# Nanobody variants against a MoaD/ThiS family protein

The target is a MoaD/ThiS family protein from Chloroflexota.

Target sequence: MEIEVKLYGQLRRYRPEGATGAAHQPFAWPLTAGDTAVSLAQALGIPDGLVNAVAVNGTAVQPDTPLHPGDKVSLFPPSAGGV

Starting nanobody, numbered sequentially along the chain: EVQLVESGGGVVQPGGSLRLSCAASGFTFSKYPMYWYRQAAGIERELIASIYRDGSTNYVDSVKGRFTISRDNSENTMYLQMNSLRAEDTGLYYCAALIPSEENPSSLKIYWGQGTLVTVSS

The predicted pose of the binder on its target:
């Protein structure tokens, strides 16, 4: 069971070892029952507070929203000084 | 074949300590992130601690300051040092690894151990 993950901006440095493709491209992630954007960020090694926004299938969601197979998940960092 | 075997679980009083071990084989241990999950009765298993290739770690708030994840790459073994244990820490503890799938190496898979039981009880 998989989801598709896309990391934006500074979050791209947390792309997992073994994921294929370039840093800006989506990668497949093995979904575990009960996974949310919170648990995904922790598994990727993203520090607390560095995920500002989460979108699932193009819709903004709360980070604790359950994820499902086939979801397209985007993680966004905070804006850096308003630019 | 990827294998993960946990050990070190047991019964401990509140305030006590335990050290869990996860012996790993079948992959290049040092190259990939490793994890501890726990599962209390009636709850989905939750990620509690992570250790990455560069040695950095991450913890959920409920265990920060009490639990320490570590790895010994020469022994292919990951550890979880659990201090100041509380009744809410009772559960089945799993080690996990995120590595390329044996069946489809172009995709990542989480591999699981069988779990080791920790009971915090007076």

All structures and binding outcomes here are computed predictions, not measurements.

## 1. Y52I + S107R

Y52I + S107R is predicted to improve binding greatly over the start and becomes the parent sequence. In the binder's CDR2, Tyr52 hydrogen-bonds to the target backbone at Gln42 and Gly45. Ile52 only rests against Gly45, but binder Ser50 picks up a bond to the Gln42 backbone. In CDR3, Ser107 hardly reaches target Glu2, whereas the long, positive Arg107 forms a salt bridge with it. Either change could supply the gain.

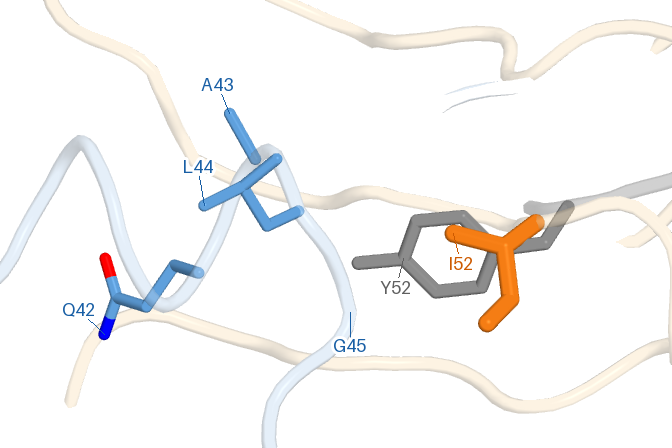
Y52I beside target Gln42, Ala43, Leu44 and Gly45, with the old side chain gray, the new one orange and target residues blue. Only one of the repeated predictions is pictured each time, with dashes for its possible hydrogen bonds; the discussion ignores those that don't recur across predictions.

## 2. I52L + I110R

By the score, I52L + I110R is inferior to the parent sequence and is dropped. Leu52 meets target Gly45 as isoleucine does. In CDR3, Arg110 keeps the contact Ile110 has with target Pro30 and adds hydrogen bonds to that residue's backbone and to Thr32. These contacts do not explain the decline.

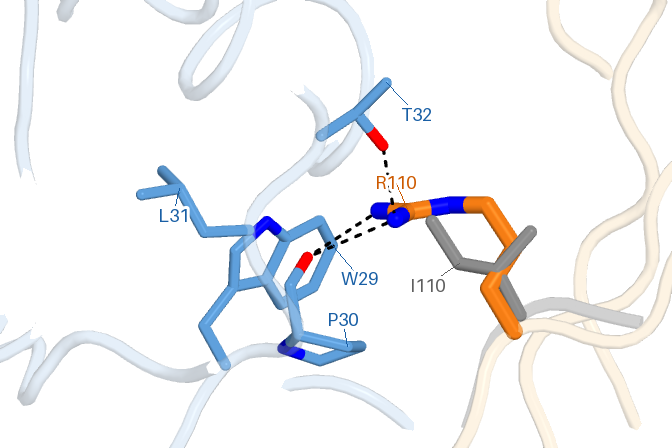
I110R near target Trp29, Pro30, Leu31 and Thr32.

## 3. N58Y + R107S

With N58Y + R107S the modelled interface deteriorates sharply, and the parent sequence stays. The variant has no reliable placement on the target. In the parent, Asn58 of CDR2 lies against target Gln42 and hydrogen-bonds to the Ile46 backbone, while binder Arg107 pairs with target Glu2. Losing that charge pair, adding a bulky ring at 58, or both may be responsible.

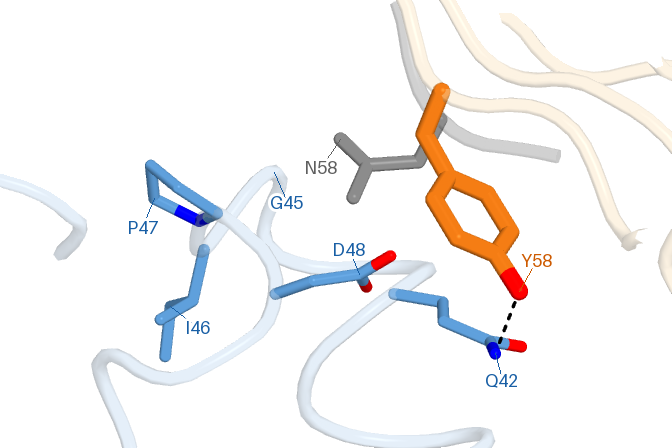
N58Y with target Gln42 and Gly45 through Asp48.

## 4. N58S + L108D

N58S + L108D is expected to be a much weaker binder and is set aside. Its position on the target is uncertain, so only the old contacts offer clues. Leu108 in CDR3 nestles against target Pro16, Gly18 and Ala19, which offer no charged partner for aspartate. Ser58 may also be too short to make asparagine's bond to the target backbone.

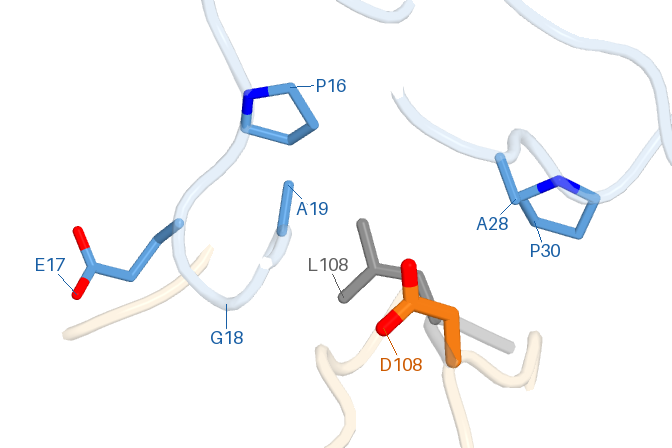
L108D laid onto the earlier design's pose, near target Pro16 through Ala19, Ala28 and Pro30.

## 5. I52L + L108Q

I52L + L108Q is predicted to impair binding severely and is not kept. No trustworthy pose emerges to compare with the parent, where Ile52 touches target Gly45 and Leu108 covers the target loop around Gly18. The decline exceeds that of step 2, which shares I52L, suggesting that even an uncharged polar side chain suits position 108 poorly.

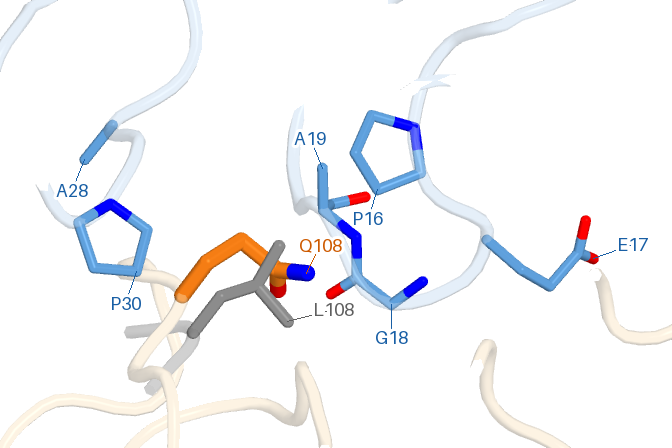
L108Q beside target Pro16 through Ala19, Ala28 and Pro30.

## 6. Y35L + R107L

Y35L + R107L is inferior by the score, leaving the parent sequence in place. Tyr35 in CDR1 touches target Ala43 and hydrogen-bonds to its backbone; Leu35 keeps only the touch. Leu107 lies against target Glu2 but cannot pair with its charge. Both sites keep their neighbors while losing a polar interaction, a plausible source of the cost.

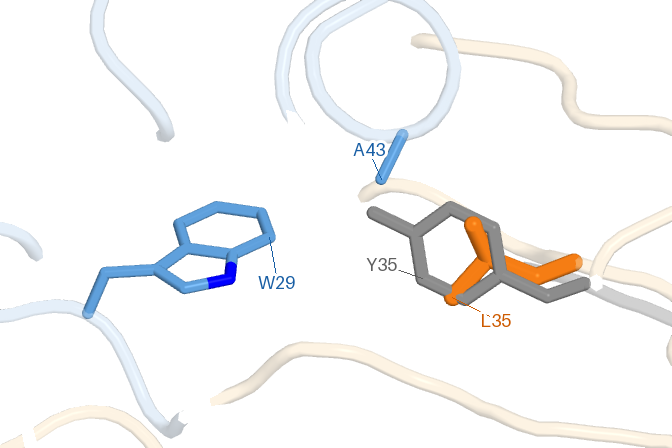
Y35L with target Trp29 and Ala43.

## 7. Y59R + I110V

The modelled interface deteriorates with Y59R + I110V, and neither mutation is retained. CDR2 position 59 only grazes target Gln42 as either tyrosine or arginine, and Val110 meets target Pro30 as Ile110 does. Nearby, binder Asn58 loses its packing against Gln42. That loss or valine's smaller surface may matter, though the contacts say little.

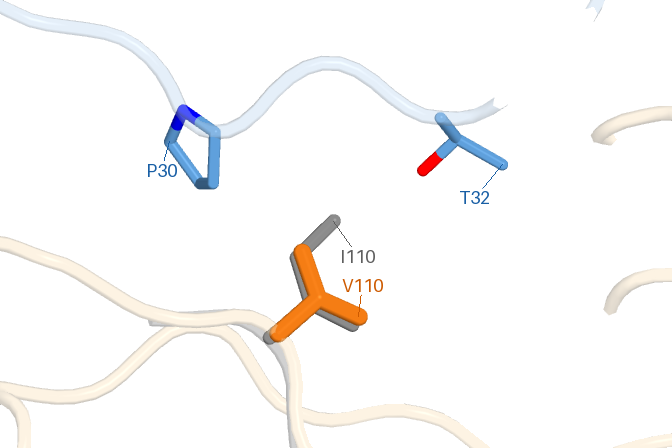
I110V next to target Pro30 and Thr32.

## 8. N58Q + I110P

N58Q + I110P is far inferior by the score and is discarded. The binder cannot be placed with confidence. Glutamine's extra carbon may move the amide at 58 away from its partner, the backbone of target Ile46. Proline restricts the binder's backbone and could distort CDR3 where Ile110 meets target Pro30.

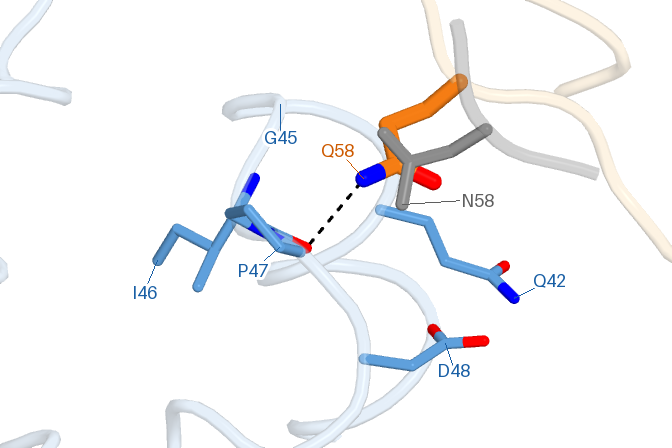
N58Q near target Gln42 and Gly45 through Asp48.

## 9. R53K + L98I

R53K + L98I is expected to be a stronger binder and becomes the parent sequence. Lys53 in CDR2 preserves arginine's salt bridge with target Glu17. In CDR3, Ile98 keeps leucine's contacts with target Trp29 and Pro30 but leaves Pro16. Binder Leu108 trades target Ala19 for Trp29, and binder Ile52 parts from target Gly45. A better nonpolar fit around Trp29 is possible, but neither mutation is tested alone.

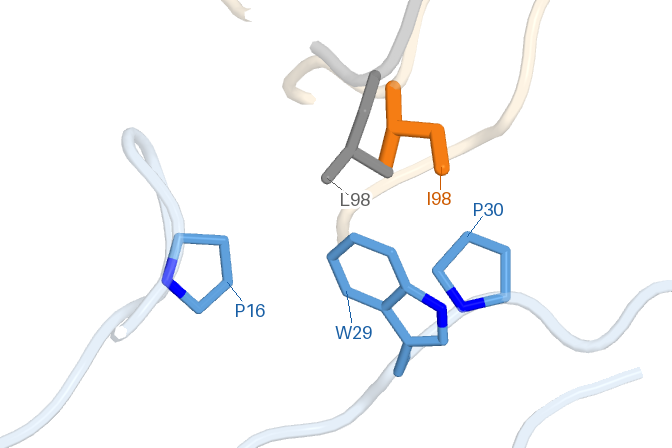
L98I among target Pro16, Trp29 and Pro30.

## 10. N58I + I110R

The modelled interface improves with N58I + I110R, and both mutations join the parent sequence. Ile58 gives up asparagine's bond to the backbone of target Ile46 and sits against Gln42 and Gly45. Arg110 retains the contact with target Pro30, hydrogen-bonds to its backbone and takes over contact with Thr32 from binder Trp112. Binder Leu108 regains target Ala19. Since I110R also appears in the decline at step 2, its value may depend on the surrounding sequence, or its partner mutations may decide both outcomes.

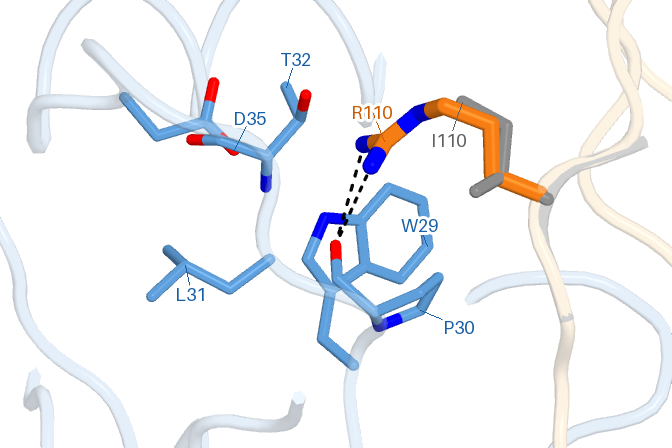
I110R with target Trp29 through Thr32 and Asp35.

## 11. S50H + K109V

S50H + K109V is predicted to impair binding greatly and is dropped. His50 in CDR2 keeps serine's bond to the backbone of target Gln42, and CDR3 position 109 only skims target Pro30 before and after. Binder Ile58 loses Gln42, while Arg110 switches from packing to hydrogen bonding with target Thr32. The larger histidine may crowd its neighbors, but these modest shifts do not fully explain the drop.

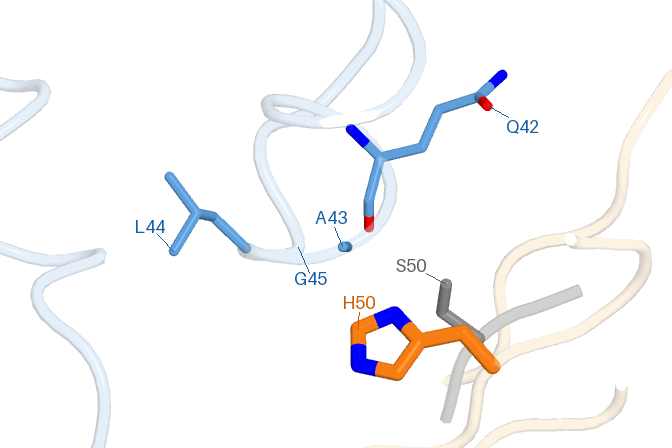
S50H beside target Gln42 through Gly45.

## 12. Y35V + S50D

By the score, Y35V + S50D is far inferior, so the parent sequence stands. The binder adopts a different pose, without the bonds from Tyr35 and Ser50 to the target backbone at Ala43 and Gln42. Both new residues touch target Pro47, and Asp50 forms a salt bridge with target Arg13 and a hydrogen bond to Tyr14. The shift suggests that the old backbone bonds help set the binder's orientation.

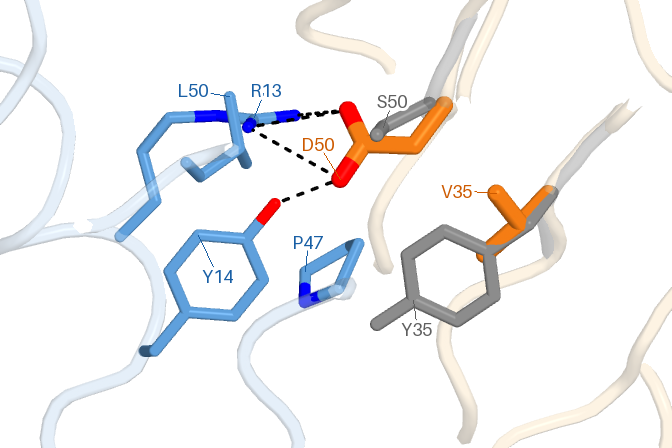
Y35V + S50D near target Arg13, Tyr14, Pro47 and Leu50, with the old binder laid onto the new pose.

## 13. S50R + I58L

A much weaker binder is expected from S50R + I58L, which is not carried forward. Arg50 leans on target Ala43 and lacks serine's bond to the Gln42 backbone. Leu58 keeps target Gln42 but loses Gly45. Arginine may be too long for this spot, and leucine's different branching may fit less well than isoleucine's.

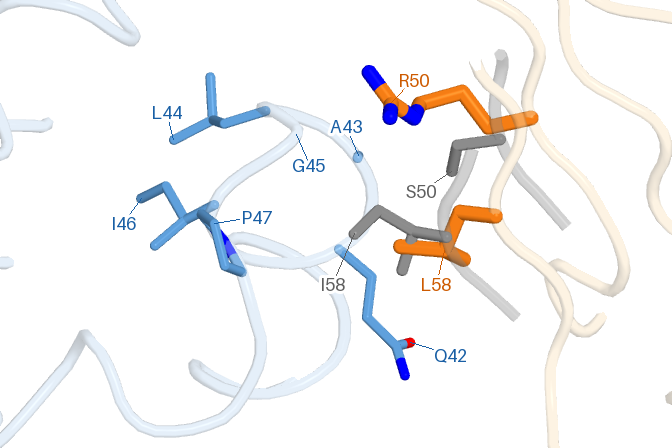
S50R + I58L along target Gln42 through Pro47.

## 14. I99F + R107S

With I99F + R107S the modelled interface deteriorates greatly, and the parent sequence is retained. CDR3 position 99 has no consistent target contact with either side chain. Ser107 forfeits the salt bridge and scarcely reaches target Glu2. Elsewhere, binder Pro100 gains target Gly18, Leu108 loses target Ala19, and Arg110 swaps packing for a hydrogen bond at target Thr32. The lost charge pair is a likely contributor, consistent with steps 3 and 6, though Phe99 could also reshape the loop.

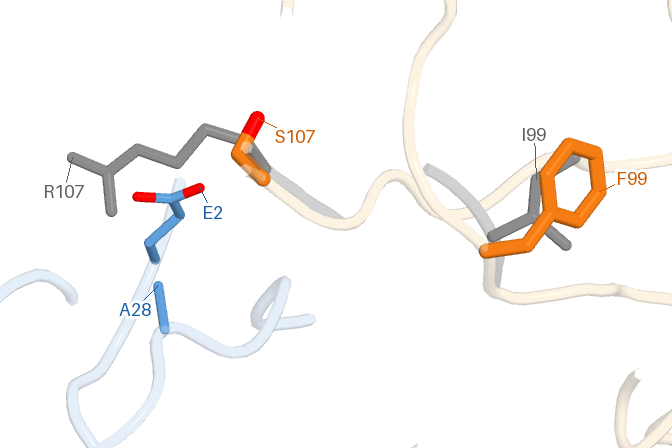
I99F + R107S with target Glu2 and Ala28.

## 15. Y32F + Y35R

The CDR1 pair Y32F + Y35R is far inferior by the score and is set aside. Phe32 still touches target Glu17, and Arg35 reproduces tyrosine's contact and backbone bond with target Ala43. Binder Lys31 loses Glu17, and Arg110 again trades packing for a bond to target Thr32. The contacts explain little, although burying a charge in place of the ring at 35 could be costly.

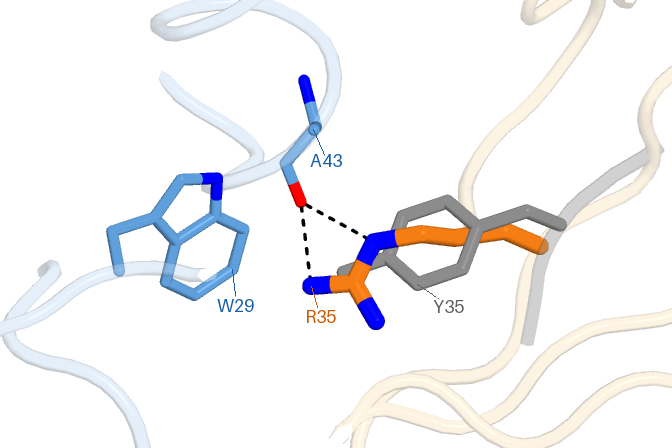
Y35R near target Trp29 and Ala43.

## 16. K31Y + R110D

K31Y + R110D is predicted to impair binding severely and is discarded. Tyr31 in CDR1 keeps lysine's contact with target Glu17 and adds a hydrogen bond. Asp110 still touches target Pro30 but loses the backbone bond and the Thr32 contact. Unlike arginine, a charged aspartate side chain cannot donate to a backbone carbonyl. Both mutations also remove positive charge facing an acidic target, which may add to the cost.

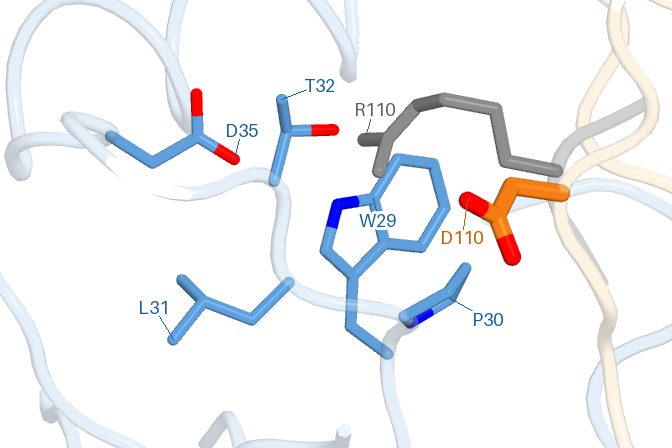
R110D beside target Trp29 through Thr32 and Asp35.

## 17. I58M + L108F

I58M + L108F is expected to be a far weaker binder and is not kept. Met58 contacts target Ile46 and Pro47 in place of Gln42 and Gly45, and binder framework residue Leu47 loses target Ala43. Phe108 keeps all of leucine's partners and adds target Pro30. The longer methionine or bulkier ring may disturb the fit despite that extra contact.

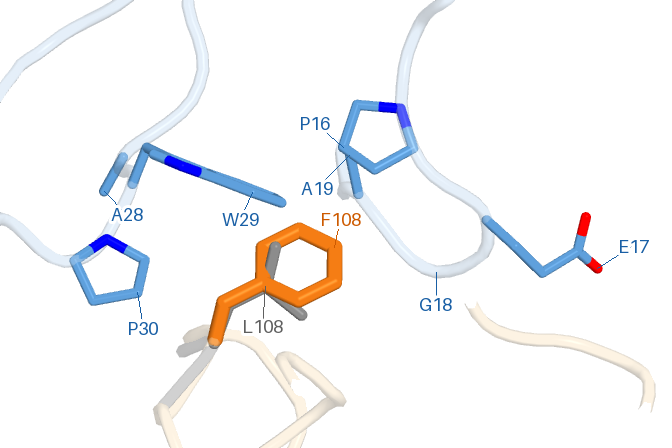
L108F among target Pro16 through Ala19 and Ala28 through Pro30.

## What the predictions favor

The best design is the parent sequence from step 10, carrying Y52I + R53K + N58I + L98I + S107R + I110R. It is far superior to the start by the score, and its interface is modelled with confidence.

Final sequence: EVQLVESGGGVVQPGGSLRLSCAASGFTFSKYPMYWYRQAAGIERELIASIIKDGSTIYVDSVKGRFTISRDNSENTMYLQMNSLRAEDTGLYYCAAIIPSEENPSRLKRYWGQGTLVTVSS

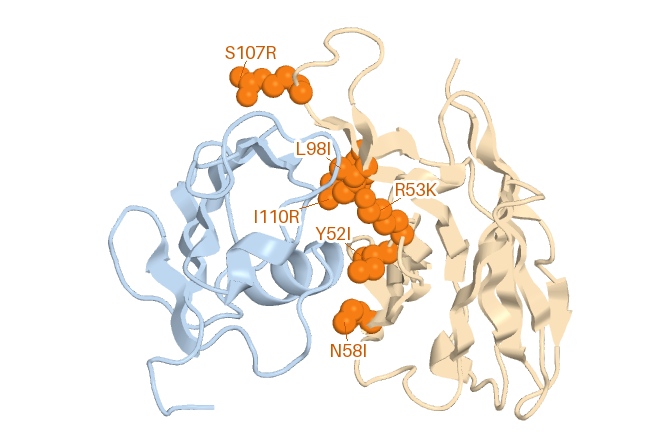
The whole final complex, with the target pale blue, the binder pale orange and side chains that differ from the start as orange spheres.

Because every step pairs mutations, preferences at single positions are inferences. The predictions favor positive side chains opposite the target's acids: Arg107 for Glu2, Lys53 for Glu17 and framework Lys64 for Asp48. Binder Lys31 and Tyr32 also flank Glu17. Binder Asp61 sits near the like charge of Asp48, a possible liability that remains untested.

Around target Gln42 to Gly45, they favor Tyr35 and a small, neutral Ser50 for backbone hydrogen bonds, with Leu47 and Ile58 supplying nonpolar contact. In CDR3, they favor branched aliphatic side chains, with Ile98 against target Trp29 and Pro30 and Leu108 between Trp29 and the Pro16 loop. Arg110 provides a long hydrogen-bond donor for the target backbone at Pro30.

The predictions disfavor variants with bulky or charged residues at binder position 50, polar or aromatic residues at 108, proline or aspartate at 110, or replacements for Tyr35 or Arg107. At 58, only asparagine and isoleucine appear in retained designs. Added contacts alone are a poor guide to predicted binding against this target.